Mutating a nanobody against a GIY-YIG domain protein

An arginine on one of the target's helices stands out at this site, with the starting nanobody reaching it from all three binding loops. The target is a GIY-YIG domain-containing protein from Candidatus Thermoplasmatota, possibly just one domain of it, and the binder is a 125-residue VHH. All structures and binding changes here come from computer modelling rather than measurement.

Target sequence: MVYNVYVIELDKEVLSSKKFREKNPHMDNRKACYYVGQTTHDPSTRFKQHKMGYKSNRFAKKYGLRLVPQIFTRFNPIAKRKQAEYIEWWIAEKLREKGHGVWSN

Starting nanobody: QVQLQESGGGLVQAGGSLRLSCAASGRTSRLYEMGWFRQAPGKEREFVATINRLSGNTYYTDSVKGRFTISRDNAKNTVYLQMNSLKPDDTAVYYCAAVENIFNRGDRPESYDYWGQGTQVTVSS

The predicted pose of the binder on its target:
């Protein structure tokens, strides 16, 4: 079994959410927002699952625009779940360091 | 900042082997991919091999597959290039390179944020 990380760009309307803003207190409001996740599915399948509401994250469902493969493709596939969880966290932190708003599990 | 220092280059007969090392120092926690490029006289700098330091995934240009192996020692912030069955066409300056910017892509030189000074590899026939 292999794991994949993925990144979805979110519509900036996600900034209307107080919970999103509270998780991103230092973001640059002019920069793009992202959802970062990991899955045992291919990223395209997981994105479609979010958009149709199947075991979805509410931000990814409501505000998800598209995958951003240039960010995540080079990390996949990932052999172990703990490694995938670390890479998921690492990507989210690097995006936040650049001023982006990020939601991740 | 990040500094990259190559070592292990030299003169070798065709069919021989060399092992290159690249030690990274400075703010290395942001580096997620490191690799090797080479530039032969009169040619453009070309991709050789890369390793993702987080996943361990490796990628090679076709001309070196089966002959070269890239590996890492994350505790030492070092990557290695084991070069076996060397050919005169492998003669080049070998550069270590590293990626920090998460938006950079692919195996192109433009995708790499840091570069070493290079080490000469000469393969005589």
């Amino acid at each position: 079994m292999v794991y994949n990380v993925y990144v979805i760009e979110l519509d900036k309307e996600v900034l209307s959410s107080k919970k999103f803003r509270e998780k991103n207190p230092h973001m640059d409001n002019r920069k793009a927002c992202y959802y970062v996740g990991q899955t045992t599915h291919d990223p395209s399948t997981r994105f479609k699952q979010h958009k149709m509401g199947y075991k979805s994250n509410r931000f990814a469902k409501k505000y998800g625009l598209r995958l951003v493969p240039q960010i995540f493709t080079r990390f996949n596939p990932i052999a172990k779940r703990k490694q995938a969880e670390y890479i998921e966290w690492w990507i989210a932190e690097k995006l936040r360091e650049k001023g982006h708003g990020v939601w991740s599990n | 900042q990040v500094q990259l220092q190559e070592s292990g280059g030299g003169l070798v007969q065709a069919g021989g082997s060399l092992r290159l090392s690249c030690a990274a120092s400075g703010r290395t926690s942001r580096l997620y991919e490191m690799g090797w490029f080479r530039q032969a006289p009169g040619k453009e700098r070309e991709f050789v091999a890369t390793i993702n330091r987080l996943s361990g995934n490796t990628y090679y240009t076709d001309s070196v597959k089966g002959r070269f192996t890239i590996s890492r020692d994350n505790a030492k912030n070092t990557v290695y290039l084991q070069m076996n069955s060397l050919k005169p066409d492998d003669t080049a300056v070998y550069y270590c390179a590293a990626v920090e910017n998460i938006f950079n892509r692919g195996d192109r030189p433009e995708s790499y944020d840091y570069w070493g000074q290079g080490t000469q590899v000469t393969v005589s026939s």

Numbering runs sequentially along each chain, not by an antibody scheme. The arginine is target R74, and nearby F75, I87 and W90 form a hydrophobic patch. Each candidate makes one mutation in the reference, meaning the best binder so far, initially the starting nanobody.

We begin in CDR2 with L54V. The leucine rests against target F75, I87 and W90, and its backbone hydrogen-bonds to Q83. The predicted annotation is strongly affinity-reducing. No reliable binding pose emerges, perhaps because valine is too short to fill the patch.

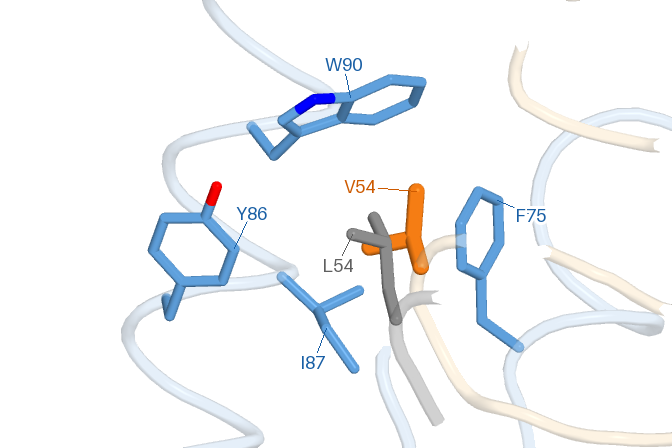
L54V beside target F75, Y86, I87 and W90, with the old side chain gray, the new one orange and target residues blue. These views use one predicted model apiece and draw its polar contacts as dashes; the text goes by what most predictions agree on, which may be fewer bonds.

N57V, also in CDR2, replaces an asparagine that hydrogen-bonds to the backbone of target N76 and P77. In this binder, it is predicted to improve binding and becomes the reference. Valine packs against those same residues, while binder T50 gains a hydrogen bond to target R74 and binder S55 one to the F75 backbone. A compact nonpolar group probably suits the proline and lets the loop settle.

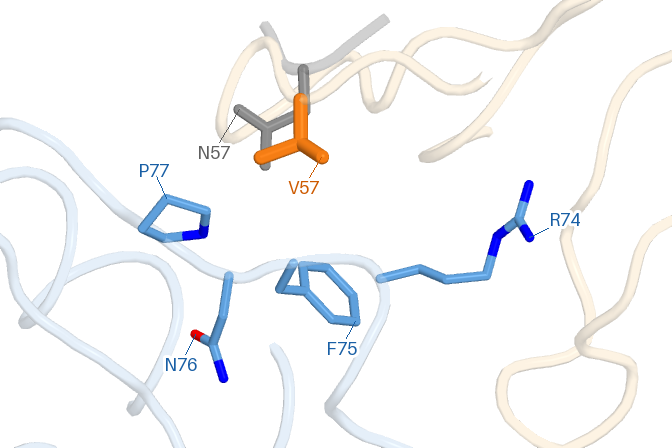
N57V with target R74, F75, N76 and P77.

S55T adds a methyl group to the serine that touches target F75 and bonds to its backbone. Its predicted affinity class is severely compromised. The model finds no convincing pose. Since threonine keeps the hydroxyl, the likely problem is the added branch.

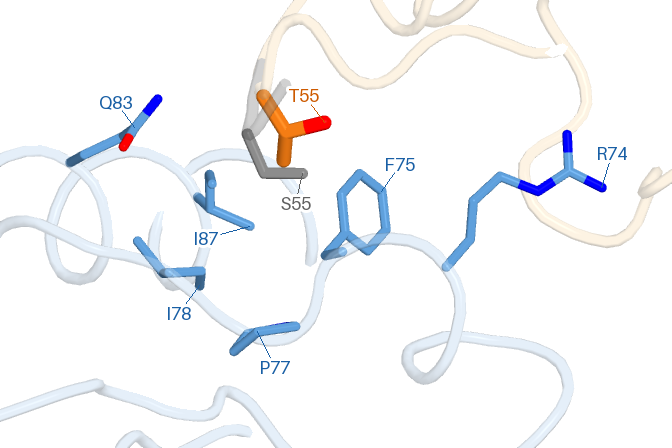
S55T among target R74, F75, P77, I78, Q83 and I87.

In CDR3, F103Y alters a ring that lies against target Y34, I71, L95, K98 and H100. This form is expected to perform on a par with the reference, which stays. Tyrosine keeps K98 and H100 and hydrogen-bonds to the latter, but lets go of the others, and binder I102 loses target K98. The new bond may simply offset the lost packing.

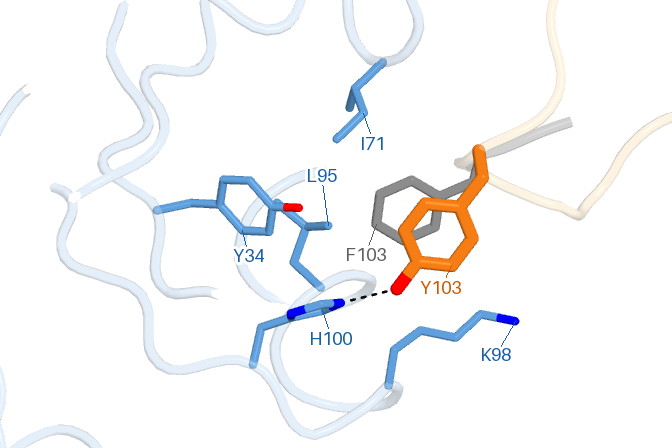
F103Y with target Y34, I71, L95, K98 and H100.

V57L lengthens the side chain resting on target N76 and P77. In the model, it greatly destabilizes the complex. Leucine touches both residues, yet the hydrogen bonds from binder T50 and S55 disappear, suggesting that the extra length displaces the loop.

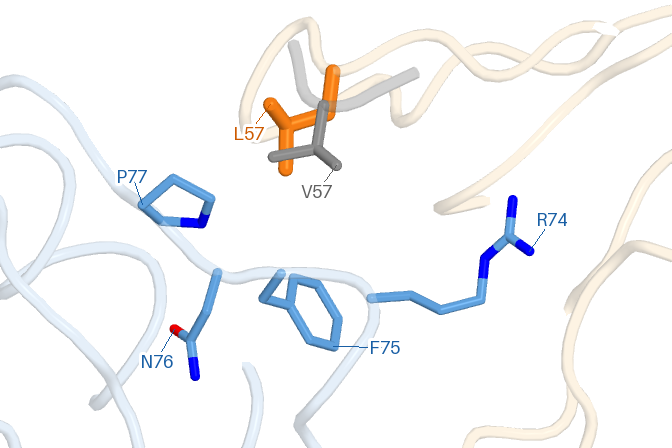
V57L near target R74, F75, N76 and P77.

In CDR1, Y32I replaces a tyrosine that leans on target F75 and W90. The computed annotation is affinity-enhancing, so it joins N57V in the reference. Isoleucine keeps both contacts and may fit between the target's rings better than another ring does. Binder T50 loses its bond to target R74, which therefore seems dispensable.

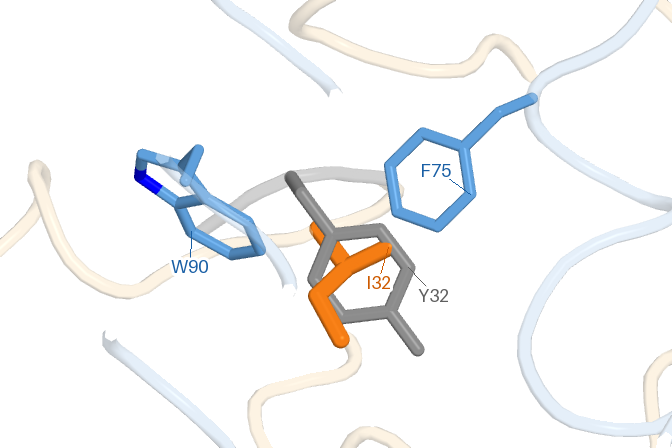
Y32I against target F75 and W90.

S55I puts a hydrophobic side chain in place of the serine bonded to the backbone of target F75. Introduced here, it is predicted to impair binding badly. No dependable pose results. Isoleucine lacks the hydroxyl and branches as threonine does, so both results point to a tight space.

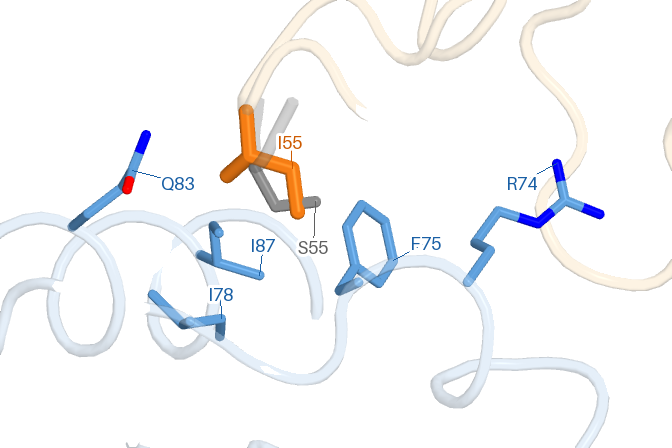
S55I among target R74, F75, I78, Q83 and I87.

G106W places a large ring system in CDR3, where glycine only grazes target R74. The predicted affinity class is improved, and the mutation is carried forward. Tryptophan also makes little contact with R74. Elsewhere, the backbone of binder I102 gains a hydrogen bond to R74, binder E33 stops packing against that arginine, and binder R30 nears the like-charged target K94. The benefit may be indirect, through the shape of the loop.

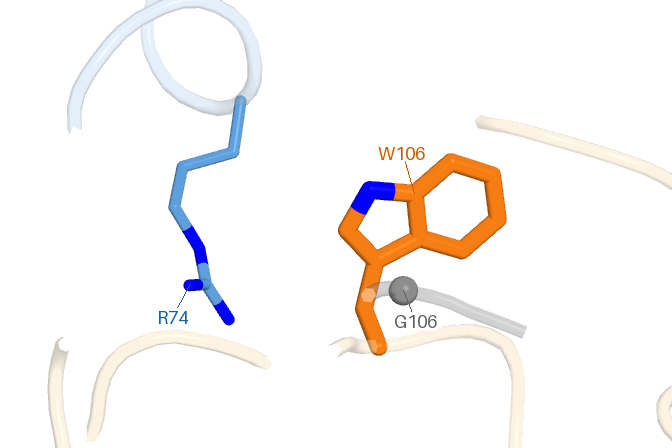
G106W beside target R74.

F103D swaps in a small acid for the ring now contacting target I71, L95, K98 and H100. This form is predicted to perform far worse than the reference. Aspartate makes a salt bridge with K98 but gives up the ring's packing. Binder E33 packs on target R74 again, and binder L54 loses a contact it had acquired with target Y86. The charge pair apparently cannot replace the hydrophobic surface.

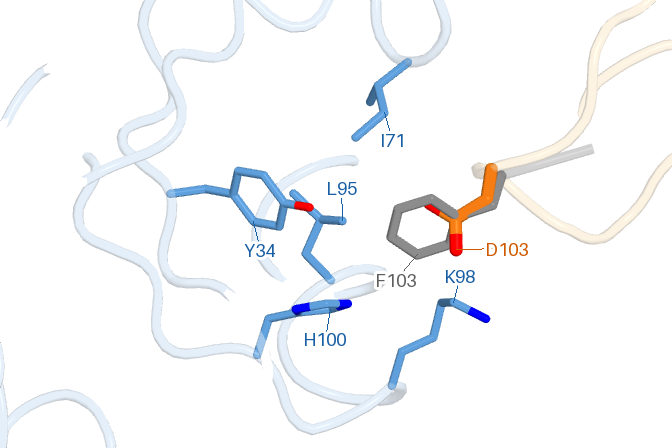
F103D with target Y34, I71, L95, K98 and H100.

L54T changes the leucine that covers target F75, Y86, I87 and W90 and bonds through its backbone to Q83. The modelled outcome is a sharply destabilized complex. The candidate has no trustworthy pose. Threonine is as short as valine and more polar, probably a poor match for this patch.

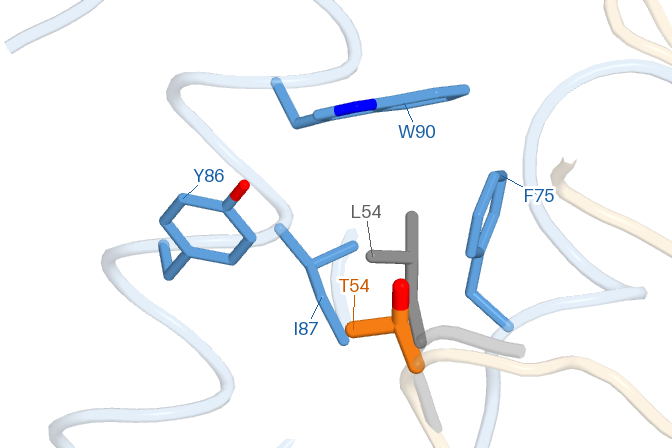
L54T laid onto the earlier design's pose, with target F75, Y86, I87 and W90.

Y59L replaces a CDR2 tyrosine that just brushes target T73. Its predicted annotation is affinity-reducing. Leucine has no consistent contact with the target, although binder F103 regains target Y34. These small shifts do not clearly explain the loss.

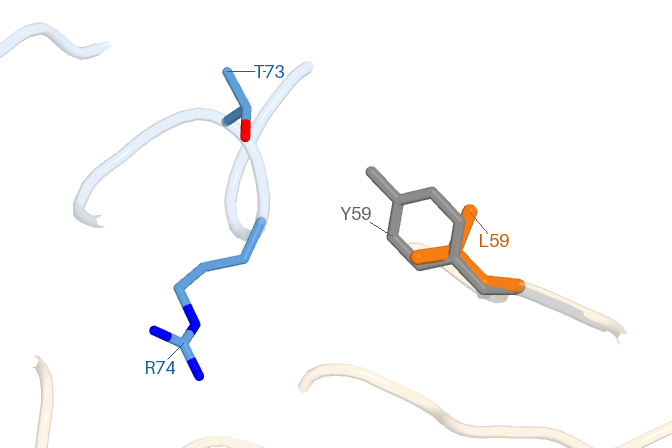
Y59L near target T73 and R74.

L54K brings a positive charge to the position where leucine meets target F75, Y86, I87 and W90. In this binder, it is expected to impair binding severely. No credible pose is found. Lysine has the length that valine and threonine lack, but burying its charge is likely to be costly.

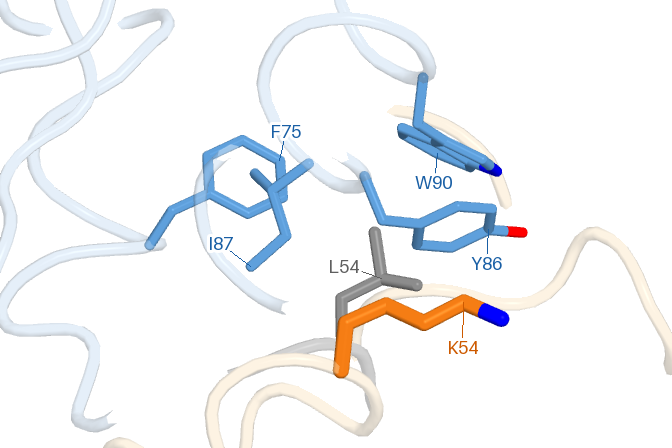
L54K laid onto the earlier design's pose, with target F75, Y86, I87 and W90.

I32H substitutes a polar ring for the isoleucine now nestled against target R74, F75 and W90. The computed affinity class is heavily compromised. The model cannot place this candidate with confidence. Histidine's flat shape and polarity may both be ill suited here.

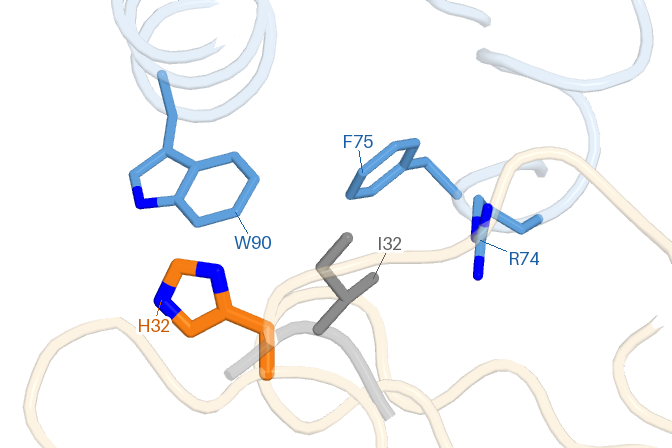
I32H laid onto the earlier design's pose, with target R74, F75 and W90.

N52F changes a CDR2 asparagine that hydrogen-bonds to the backbone of target R74 and touches F75. Against the target, this form is predicted to fare much worse than the reference. It yields no reliable pose. Phenylalanine cannot make that hydrogen bond and probably crowds the space.

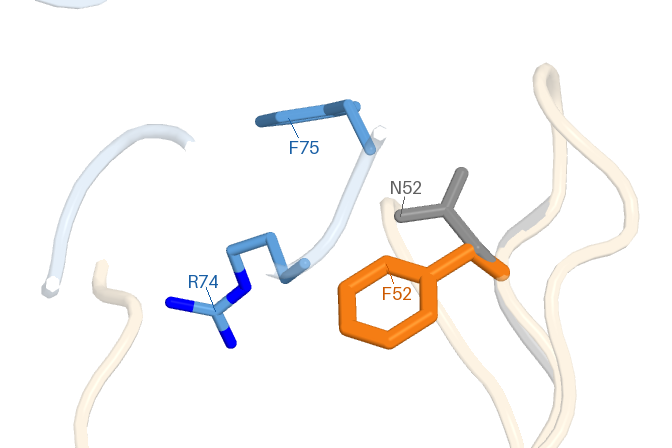
N52F laid onto the earlier design's pose, with target R74 and F75.

W106Y exchanges one aromatic for another at a position only lightly touching target R74. It is predicted to destabilize the complex considerably. Tyrosine makes the same glancing contact, while binder E33 resumes packing on R74 and binder L54 loses target Y86. The contacts leave so large a drop unexplained.

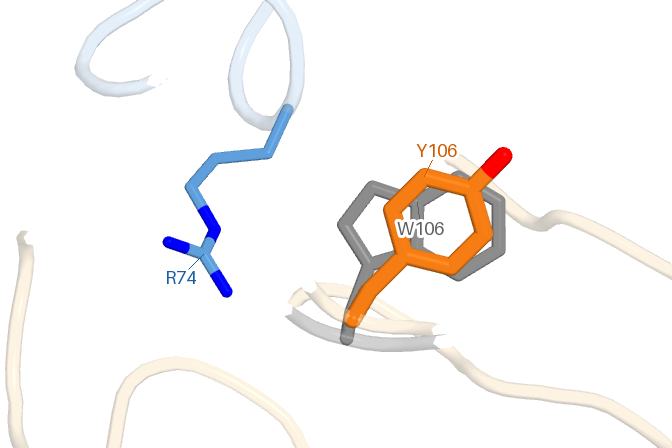
W106Y beside target R74.

F103L offers an aliphatic side chain in place of the ring on target I71, L95, K98 and H100. The modelled annotation is strongly affinity-reducing. No convincing pose remains. With tyrosine tolerated and aspartate and leucine not, this position appears to need a broad aromatic face.

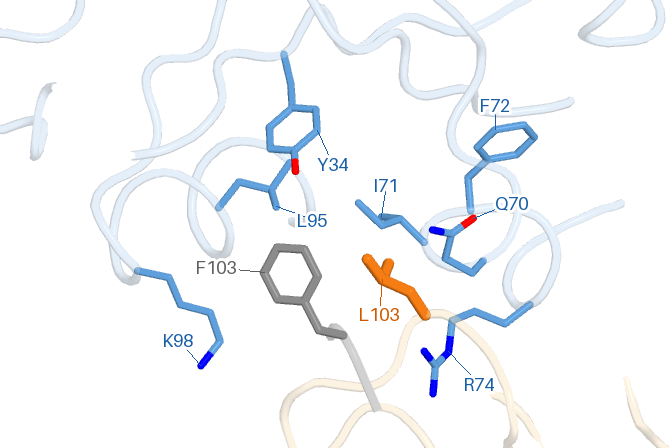
F103L laid onto the earlier design's pose, with target Y34, Q70, I71, F72, R74, L95 and K98.

I32F sets a nonpolar ring where isoleucine contacts target R74, F75 and W90. Introduced into the reference, it is predicted to weaken binding greatly. Phenylalanine keeps F75 and W90 but loses R74, as does the backbone of binder I102. Tyrosine, histidine and phenylalanine all trail isoleucine, which suggests that shape matters here as well as hydrophobicity.

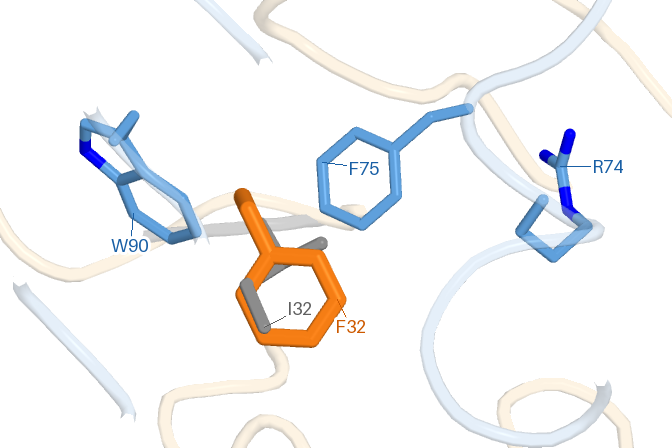
I32F with target R74, F75 and W90.

The best design overall combines N57V, Y32I and G106W. It is predicted to bind far better than the starting nanobody, and its interface is modelled with confidence.

Final nanobody: QVQLQESGGGLVQAGGSLRLSCAASGRTSRLIEMGWFRQAPGKEREFVATINRLSGVTYYTDSVKGRFTISRDNAKNTVYLQMNSLKPDDTAVYYCAAVENIFNRWDRPESYDYWGQGTQVTVSS

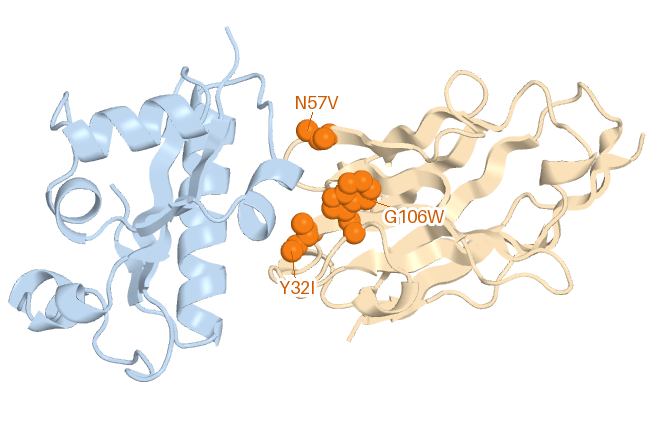
The whole final complex, with the target pale blue, the binder pale orange and the side chains that differ from the start as orange spheres.

For this target, the predictions favor close-fitting nonpolar side chains around the patch at F75 and W90: leucine at binder position 54, isoleucine at 32, and valine at 57 beside the neighboring target loop. Small polar residues, binder N52 and S55, hydrogen-bond to the backbone of target R74 and F75. The R74 side chain pairs with binder E33, and the backbones of binder I102 and N104 also bond to this arginine. Toward target I71, L95, K98 and H100, binder position 103 needs an aromatic ring. Binder I102 packs alongside it and binder R30 pairs with target E97, though neither is mutated here, nor are E33 and N104. Tryptophan at binder 106 and tyrosine at 59 are preferred despite little direct contact.

In the binder, the predictions argue against short or charged residues at 54, rings at 32, added bulk at 52, 55 or 57, and trading the ring at 103 for an aliphatic chain or a salt bridge.